Reading a minibinder interface on an HNH endonuclease

A tryptophan stands out at this site on an HNH endonuclease from Flavobacteriales, sharing a helical surface with other oily side chains and several lysines. The binder is a 64-residue minibinder that meets it with two helices. All structures and binding outcomes here are computed predictions, and none is a measurement.

Target sequence, possibly one domain of the protein: MSDSWKEYEAEGLIEKRSFLVSKDGLVKKLYTGQDKYKILEGAINNGYRAIWVTKADGKRTAKYVHKMVAETFLPNKDNKEYVVHLDHNKLNNAMDNLKWATLDEWKEHNKDLFRMMKGRSRLDSIPNSKLTEAQVIRLKKKLIDPNRKTKISTLAKQFNISQGQVYRILRGENWAHIEVKKD

Starting binder: MDGYTVEELFDMAMNYQEQMEVLEDMLEDGDLYSEEEKKGMRKMIAILLAKQQEILNALEDEFQ

Backbone model:
């Protein structure tokens, strides 16, 4: 596996060419005055594995490991701008799990995750509703507040449901099992 | 939303999702936490959900 590590060219960094990236999504660095590379785990930034680096101007920035792997190991003849994780695990940065993508391909790849996030709201609700249990708790607390000044139409917009659905919740026709206390 | 790409907005929504899932898991182990702590967790979930829904609504046309 001696050819699984390649030098990563990090433009704008103080220590150019001090990083090696592997096909398996590992990063290691040779520090000034050291004779061996050290594996960098980095940090999690918005769910992605990232290495924090110092730019030539002294400011710190994040370099995302998945982009480093793709730039180093994956051909990009069409100059695509996005990198997708094929298994949707943002921490699995092996080259075999990464693919360059156009915006449209990126959107198609993430369409099921987008639907899952919207459907998580539906899966958390007992009736066939866009609301989760947590959203219902928040909405019910607002509805029972005697000092509420927010209109029903505004609440409907805030919770991304129809005014009819808000009224059904208020009348106890939906989500009646969710109890909220007056504070 | 100004200044964020579609990818950045989607990642923010995913991050909110992950944060809510952690808090929900903690609430399922509710015997470990005081009622005041659990009240705080539910409040945070509500805030995160509102932020996430705003992003998902902004992204809706991108994912038709």
């Amino acid at each position: 596996m001696s050819d699984s590590w390649k030098e990563y060219e990090a433009e704008g960094l103080i220590e150019k060419r001090s990083f090696l990236v592997s096909k398996d999504g590992l990063v290691k660095k040779l520090y000034t005055g050291q004779d061996k590379y050290k594996i960098l785990e980095g940090a999690i930034n918005n769910g992605y594995r990232a290495i924090w680096v110092t730019k030539a101007d002294g400011k710190r920035t994040a370099k995302y490991v998945h982009k480093m792997v793709a730039e180093t190991f994956l051909p990009n003849k069409d100059n695509k701008e996005y990198v997708v994780h094929l298994d949707h695990n943002k921490l699995n940065n092996a080259m075999d799990n990464l693919k360059w993508a156009t915006l449209d391909e990126w959107k198609e790849h993430n369409k099921d995750l987008f639907r899952m996030m919207k459907g998580r709201s539906r899966l958390d609700s007992i009736p066939n509703s866009k609301l989760t249990e947590a959203q219902v708790i928040r909405l019910k607390k607002k509805l029972i507040d005697p000092n509420r000044k927010t209109k029903i139409s505004t609440l409907a917009k805030q919770f991304n449901i129809s005014q009819g659905q808000v009224y059904r919740i208020l009348r106890g026709e939906n989500w009646a099992h969710i109890e909220v206390k007056k504070d | 939303m100004d200044g964020y790409t579609v990818e950045e907005l989607f990642d923010m929504a995913m991050n909110y999702q992950e944060q809510m899932e952690v808090l929900e898991d903690m609430l399922e182990d509710g015997d470990l936490y005081s009622e005041e702590e659990k009240k705080g967790m539910r409040k945070m979930i509500a805030i995160l959900l509102a932020k996430q829904q705003e992003i998902l609504n902004a992204l809706e046309d991108e994912f038709q």

At the start, binder Phe10, Leu56 and Phe63 gather around target Phe114, and both binder rings also reach the tryptophan, target Trp106. Each round makes one or two swaps in the baseline, the best design so far.

Problem: Round 1 makes M20L in the first helix, where binder Met20 only grazes target Arg120. Should the variant bind worse than the baseline?

Solution: No, it is predicted to bind better, and M20L is kept. Leu20 has no steady partner, but the binder shifts and its Gln52 settles against target Met117. The benefit may be indirect, since no contact at position 20 explains it.

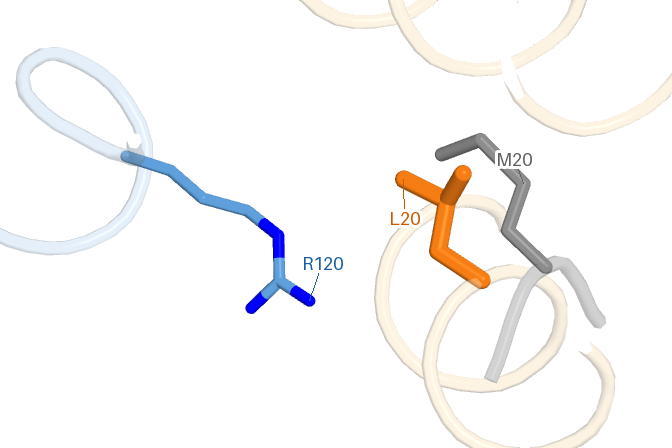
M20L beside target Arg120, with the old side chain gray, the new one orange and the target blue. Only one of the repeated predictions is pictured each time, with dashes for its possible hydrogen bonds; the text follows the consensus of the predictions, so the two can differ.

Problem: Round 2 makes E7F+L56Y. Binder Glu7 rests on target Tyr82 and Trp106, and binder Leu56, in the second helix, on target Phe114, Met117 and Lys118. How does the variant compare with the baseline?

Solution: Its predicted binding is far worse, and it is dropped. No reliable pose emerges. Either new ring might crowd the interface, but their effects cannot be separated.

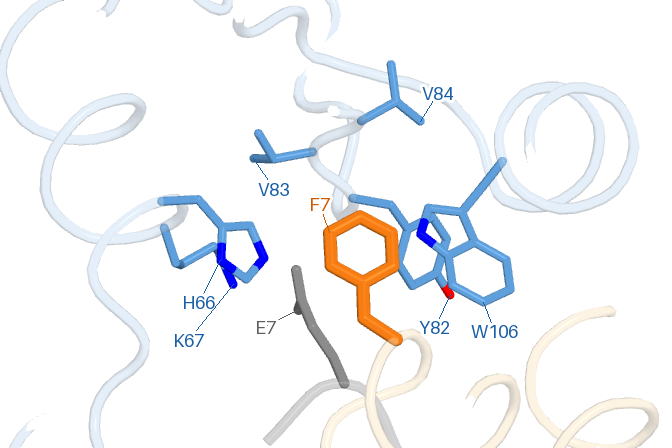
E7F with nearby target residues, including Tyr82 and Trp106.

Problem: Round 3 makes L56R alone, replacing the leucine that lies against target Phe114, Met117 and Lys118. How is binding affected?

Solution: Very negatively in the prediction, so Leu56 stays. The binder cannot be placed with confidence. Arginine probably suits this spot poorly, bringing a long, positively charged side chain to oily neighbours and a lysine.

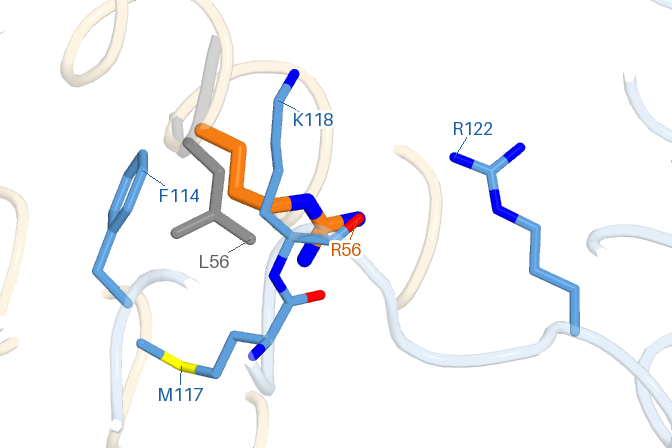
L56R laid onto the earlier design's pose, with target Phe114, Met117, Lys118 and Arg122.

Problem: Round 4 makes E7P+L49Y. Binder Glu7 touches target Tyr82 and Trp106, while binder Leu49, in the second helix, touches target Arg120. Does the variant retain less affinity than the baseline?

Solution: No, it is predicted to hold more, and both swaps are kept. In a shifted pose, Pro7 keeps both aromatic partners and adds target Leu103, although binder Val6 leaves target Trp106. Tyr49 hydrogen-bonds to the backbone of target Arg120 and joins binder Ile45 against target Leu123. Proline is often tolerated near a helix's start and offers a compact nonpolar surface, but either swap could supply the gain.

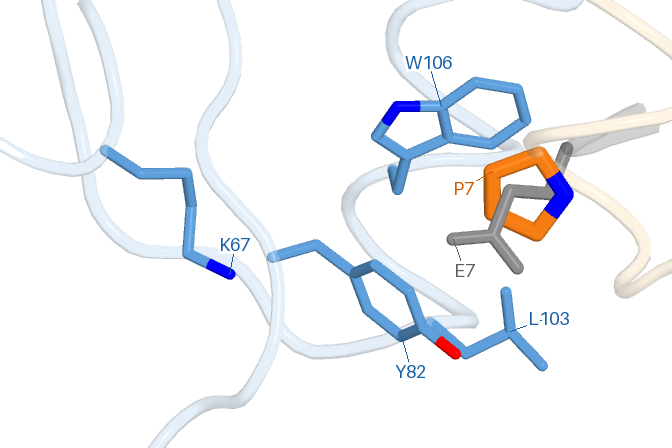
E7P with target Lys67, Tyr82, Leu103 and Trp106.

Problem: Round 5 makes F10V+L56P. Binder Phe10, in the first helix, spans target Trp106, Asn110, Phe114 and Met117, and binder Leu56 meets target Phe114, Met117 and Lys118. Is this a stronger binder, a weaker binder or no change?

Solution: A far weaker binder by prediction, so the baseline stands. There is no dependable pose to inspect. Valine likely covers too little of the patch, and a proline within the second helix may disrupt it.

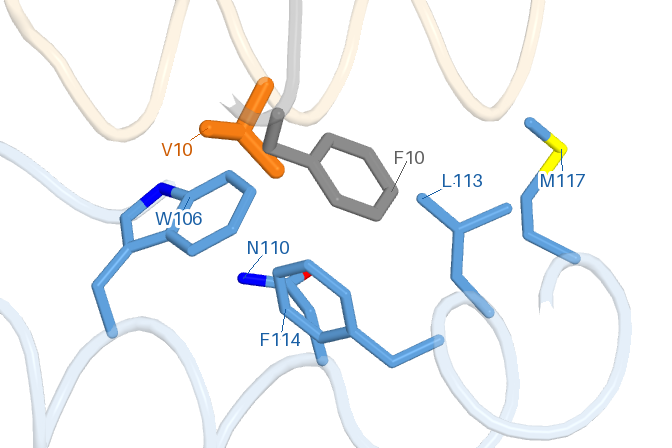
F10V with target Trp106, Asn110, Leu113, Phe114 and Met117.

Problem: Round 6 makes F10Y, adding a hydroxyl to the binder ring that contacts target Trp106, Asn110, Phe114 and Met117. Should this variant bind worse than the baseline?

Solution: Yes, it is predicted to bind worse, and Phe10 stays. Tyr10 keeps those partners and hydrogen-bonds to target Asn110, while the pose shifts. The new bond may not repay the cost of taking a hydroxyl out of water and fitting it in.

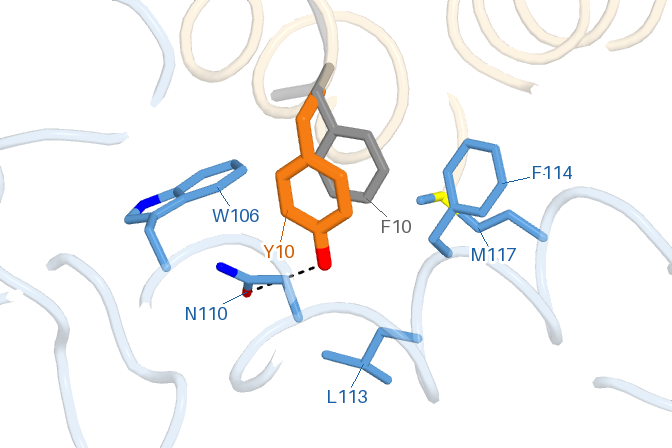
F10Y among target Trp106, Asn110, Leu113, Phe114 and Met117.

Problem: Round 7 makes E21K+L59F. Binder Glu21, in the first helix, brushes target Ser162, Gly164 and Arg168, and binder Leu59, in the second, leans on target Phe114. How does binding compare with the baseline?

Solution: It is modelled as worse, and neither swap is kept. The pose moves, Lys21 finds no lasting partner, and Phe59 still meets target Phe114. Positive charge may be unwelcome near this basic surface, or the larger ring may fit less well.

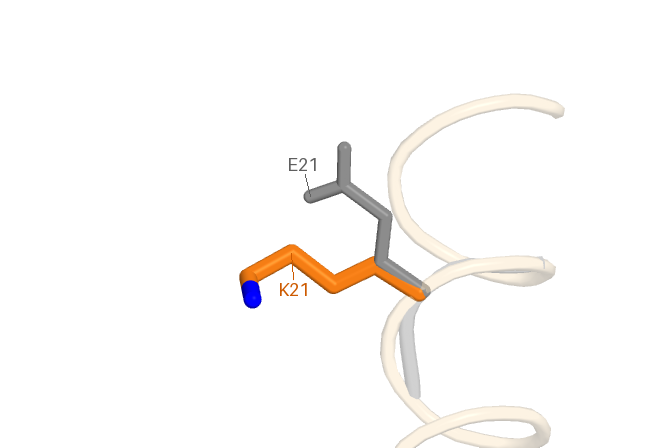
E21K with the old binder laid onto the new pose and no target residue close enough to draw.

Problem: Round 8 makes D11T+M14L in the first helix. Binder Asp11 rests on and hydrogen-bonds to target Tyr48 and forms a salt bridge with target Lys90. Binder Met14 touches target Met117. What happens to binding?

Solution: Predicted binding falls sharply, and the pair is discarded. Thr11 touches target Asn46 instead, while Leu14 meets target Leu113 and Met117. Losing the aspartate's charge pairing and hydrogen bond is a plausible cause, though that swap is not isolated.

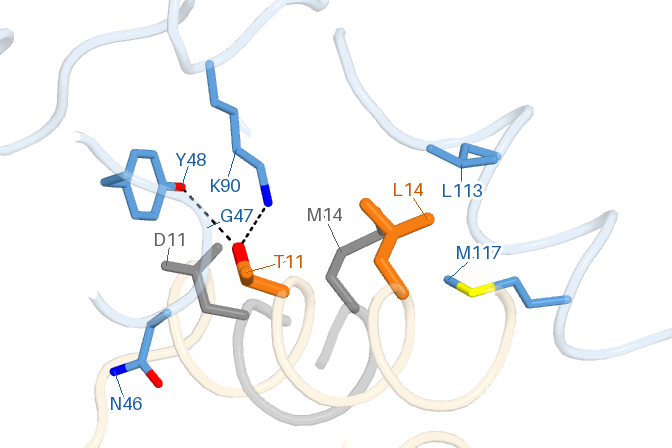
D11T+M14L with target residues including Asn46, Tyr48, Lys90, Leu113 and Met117.

Problem: Round 9 makes A13P+F63M. Binder Ala13 sits against target Met117, and binder Phe63, near the end of the second helix, against target Lys107, Asn110, Lys111 and Phe114. Does the variant retain less affinity?

Solution: Yes, far less in the prediction, and the baseline is unchanged. No trustworthy pose is found. Proline could kink the first helix, and methionine lacks the flat face that phenylalanine lays against the target.

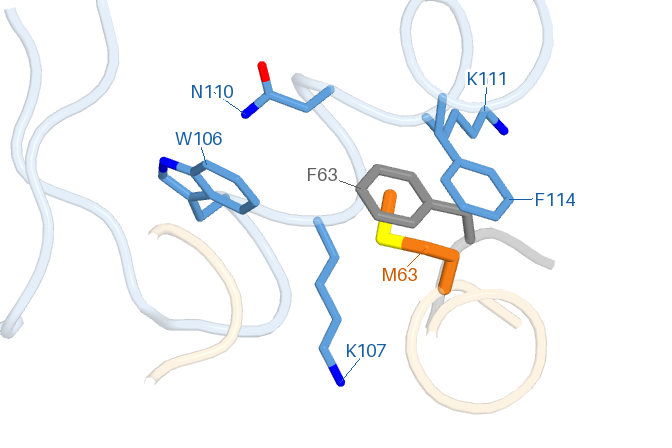
F63M with target Trp106, Lys107, Asn110, Lys111 and Phe114.

Problem: Round 10 makes A13M+E60S. Binder Ala13 contacts target Met117, and binder Glu60, in the second helix, forms a salt bridge with target Lys118. Which bin fits: stronger, weaker or no change?

Solution: Much weaker, as computed, so both swaps are dropped. Met13 reaches target Phe114 and Met117, but binder Phe10 loses Met117, and Ser60 only skims target Phe114 and Lys118. Crowding at position 13, the missing salt bridge or both could be responsible.

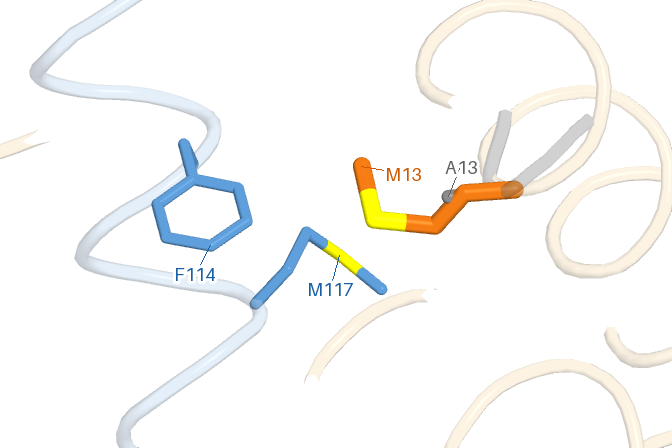
A13M with target Phe114 and Met117.

Problem: Round 11 makes F10L+L27A in the first helix. Binder Phe10 covers target Trp106, Asn110, Phe114 and Met117, while binder Leu27 scarcely reaches target Asn128. Should we expect worse binding than the baseline?

Solution: Yes, it is predicted to be far worse, and the variant is set aside. Leu10 keeps the same partners, Ala27 has no stable contact, and binder Gln52 leaves target Met117. Leucine may fill the space less fully than a ring, although L27A could also contribute.

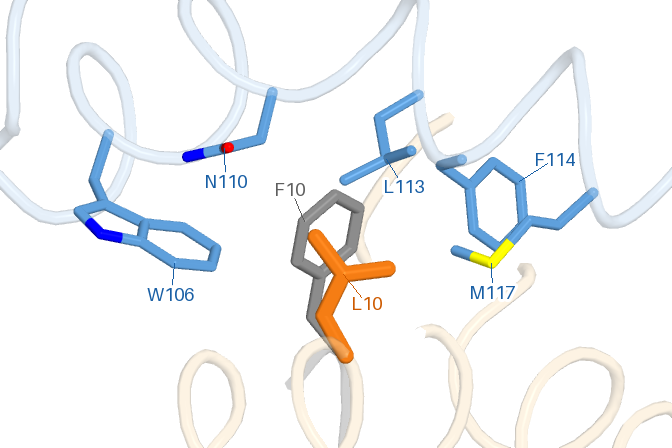
F10L with target Trp106, Asn110, Leu113, Phe114 and Met117.

Problem: Round 12 makes Q17Y+Q52M, one swap in each helix. Binder Gln17 lies on target Met116 and Met117, and binder Gln52 also meets Met117. How does this binder compare with the baseline?

Solution: It is predicted to bind better and becomes the baseline. Tyr17 keeps both target methionines, adds target Arg120 and hydrogen-bonds to the backbone of target Gln158. Met52 hardly touches target Met117. As the pose shifts, binder Glu21 forms a salt bridge with target Arg138, and binder Glu24 hydrogen-bonds to target Gln158. Tyrosine seems suited to a boundary between oily and polar surfaces, but the gain belongs to the pair.

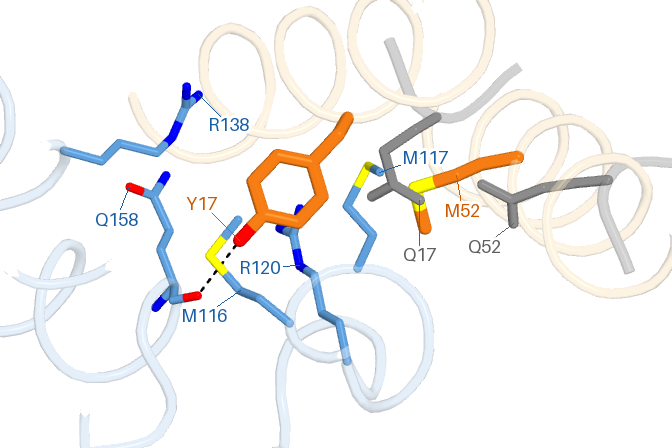
Q17Y+Q52M with target Met116, Met117, Arg120, Arg138 and Gln158.

Problem: Round 13 makes A13D+L56F. Binder Ala13 and Leu56 both touch target Met117, and Leu56 also contacts target Phe114 and Lys118. How is binding affected?

Solution: Predicted binding suffers greatly, and the baseline holds. The variant has no convincing pose. Aspartate would probably bury a charge against methionine, and phenylalanine may be too bulky for the leucine's place.

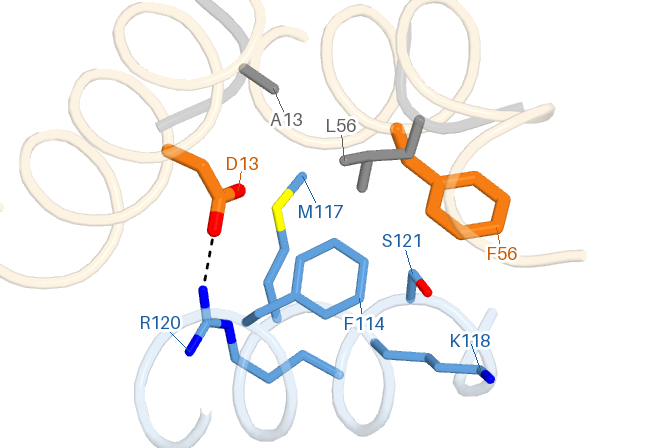
A13D+L56F with target Phe114, Met117, Lys118, Arg120 and Ser121.

Problem: Round 14 makes E21D+N57D. Binder Glu21 forms salt bridges with target Arg138 and Lys142, and binder Asn57, in the second helix, hydrogen-bonds to target Lys118. Does the variant retain less affinity?

Solution: No, its predicted affinity is about the same, and the baseline stays. Asp21 pairs with target Arg120 and Asp57 with target Lys118, while hydrogen bonds to target Gln158 and Thr150 disappear. The gains and losses may roughly cancel.

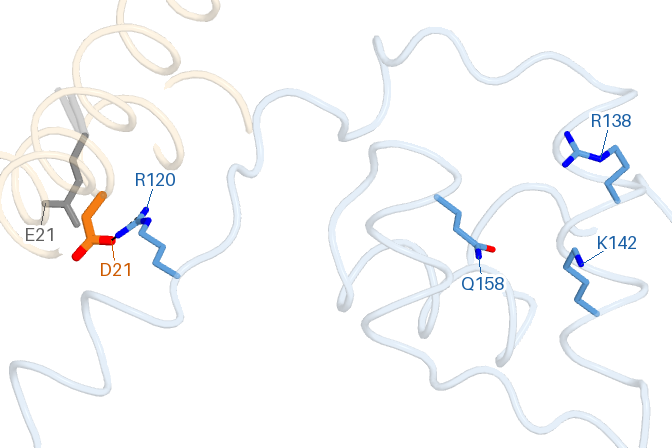
E21D with target Arg120, Arg138, Lys142 and Gln158.

Problem: Round 15 makes Y17Q+E28N in the first helix. Binder Tyr17 contacts target Met116, Met117, Arg120 and the Gln158 backbone. Binder Glu28 forms a salt bridge with target Lys151 and a hydrogen bond with target Thr154. Stronger, weaker or no change?

Solution: Weaker, according to the prediction, so Tyr17 and Glu28 remain. Gln17 touches target Met117 and hydrogen-bonds to target Arg120, while Asn28 makes only glancing contacts. Binder Glu21, Glu24 and Asp25 lose their links to target Arg138, Gln158 and Thr150, respectively. The tyrosine, Glu28 or both may steady this polar edge.

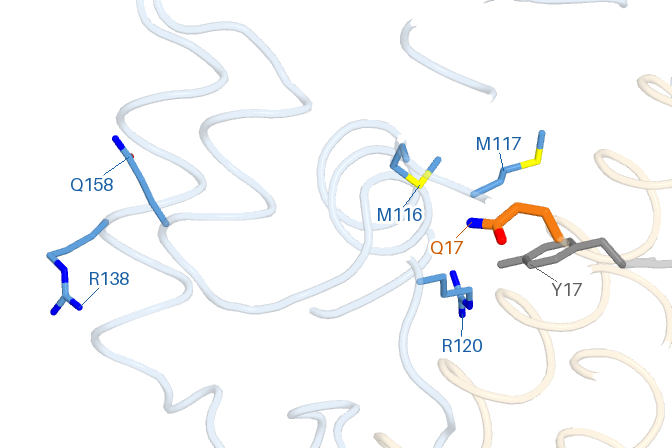
Y17Q with target Met116, Met117, Arg120, Arg138 and Gln158.

Problem: Round 16 makes E21D alone, shortening the binder side chain that pairs with target Arg138 and Lys142. Should the variant bind worse than the baseline?

Solution: No, it is expected to bind about the same, and the swap is not adopted. Asp21 again pairs with target Arg120, and the hydrogen bonds to target Gln158 and Thr150 again vanish. An acid here apparently has a choice of positive partners, and comparison with round 14 suggests that N57D matters little.

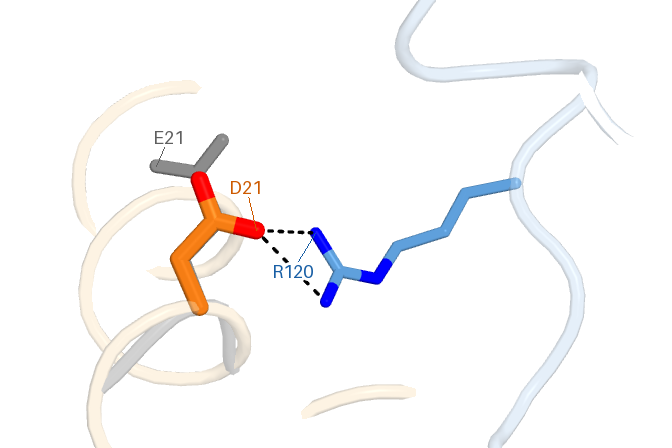
E21D with target Arg120, the old binder laid onto the new pose.

The best design overall comes from round 12 and carries E7P+Q17Y+M20L+L49Y+Q52M. It is predicted to bind far better than the start, with a confidently modelled interface.

Final binder: MDGYTVPELFDMAMNYYEQLEVLEDMLEDGDLYSEEEKKGMRKMIAILYAKMQEILNALEDEFQ

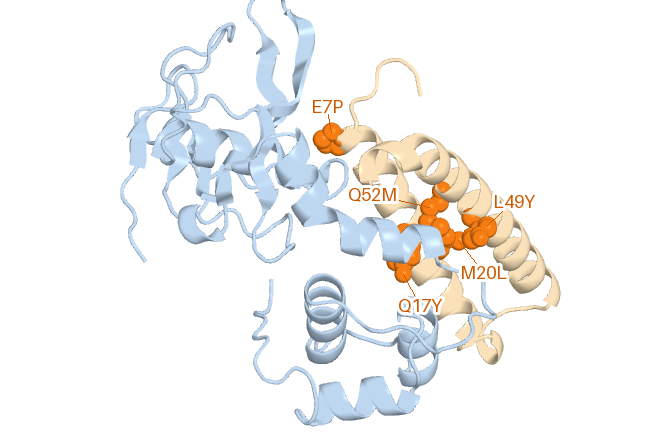
The whole final complex, with the target pale blue, the binder pale orange and side chains that differ from the start as orange spheres.

The predictions favor a closely fitted nonpolar core over target Trp106, Phe114 and Met117. Binder Phe10 and Leu56 have the most direct support, while a small Ala13 and an aromatic Phe63 are supported only by paired swaps. Compact Pro7, Tyr17 at the polar boundary and Tyr49, which ends up against target Ser121, each arrive in a favorable pair. Leu20 helps without a steady contact.

Around that core, the predictions favor binder acids facing the target's positive charges: Asp11 with Lys90, Glu21 with Arg138 and Lys142, Glu28 with Lys151, and Glu60 with Lys118. Aspartate serves about equally well at position 21. The changes to avoid appear to be charge or extra bulk at binder positions 13 and 56, proline within either helix, a smaller or hydroxyl-bearing side chain at position 10, and removal of the surrounding acids.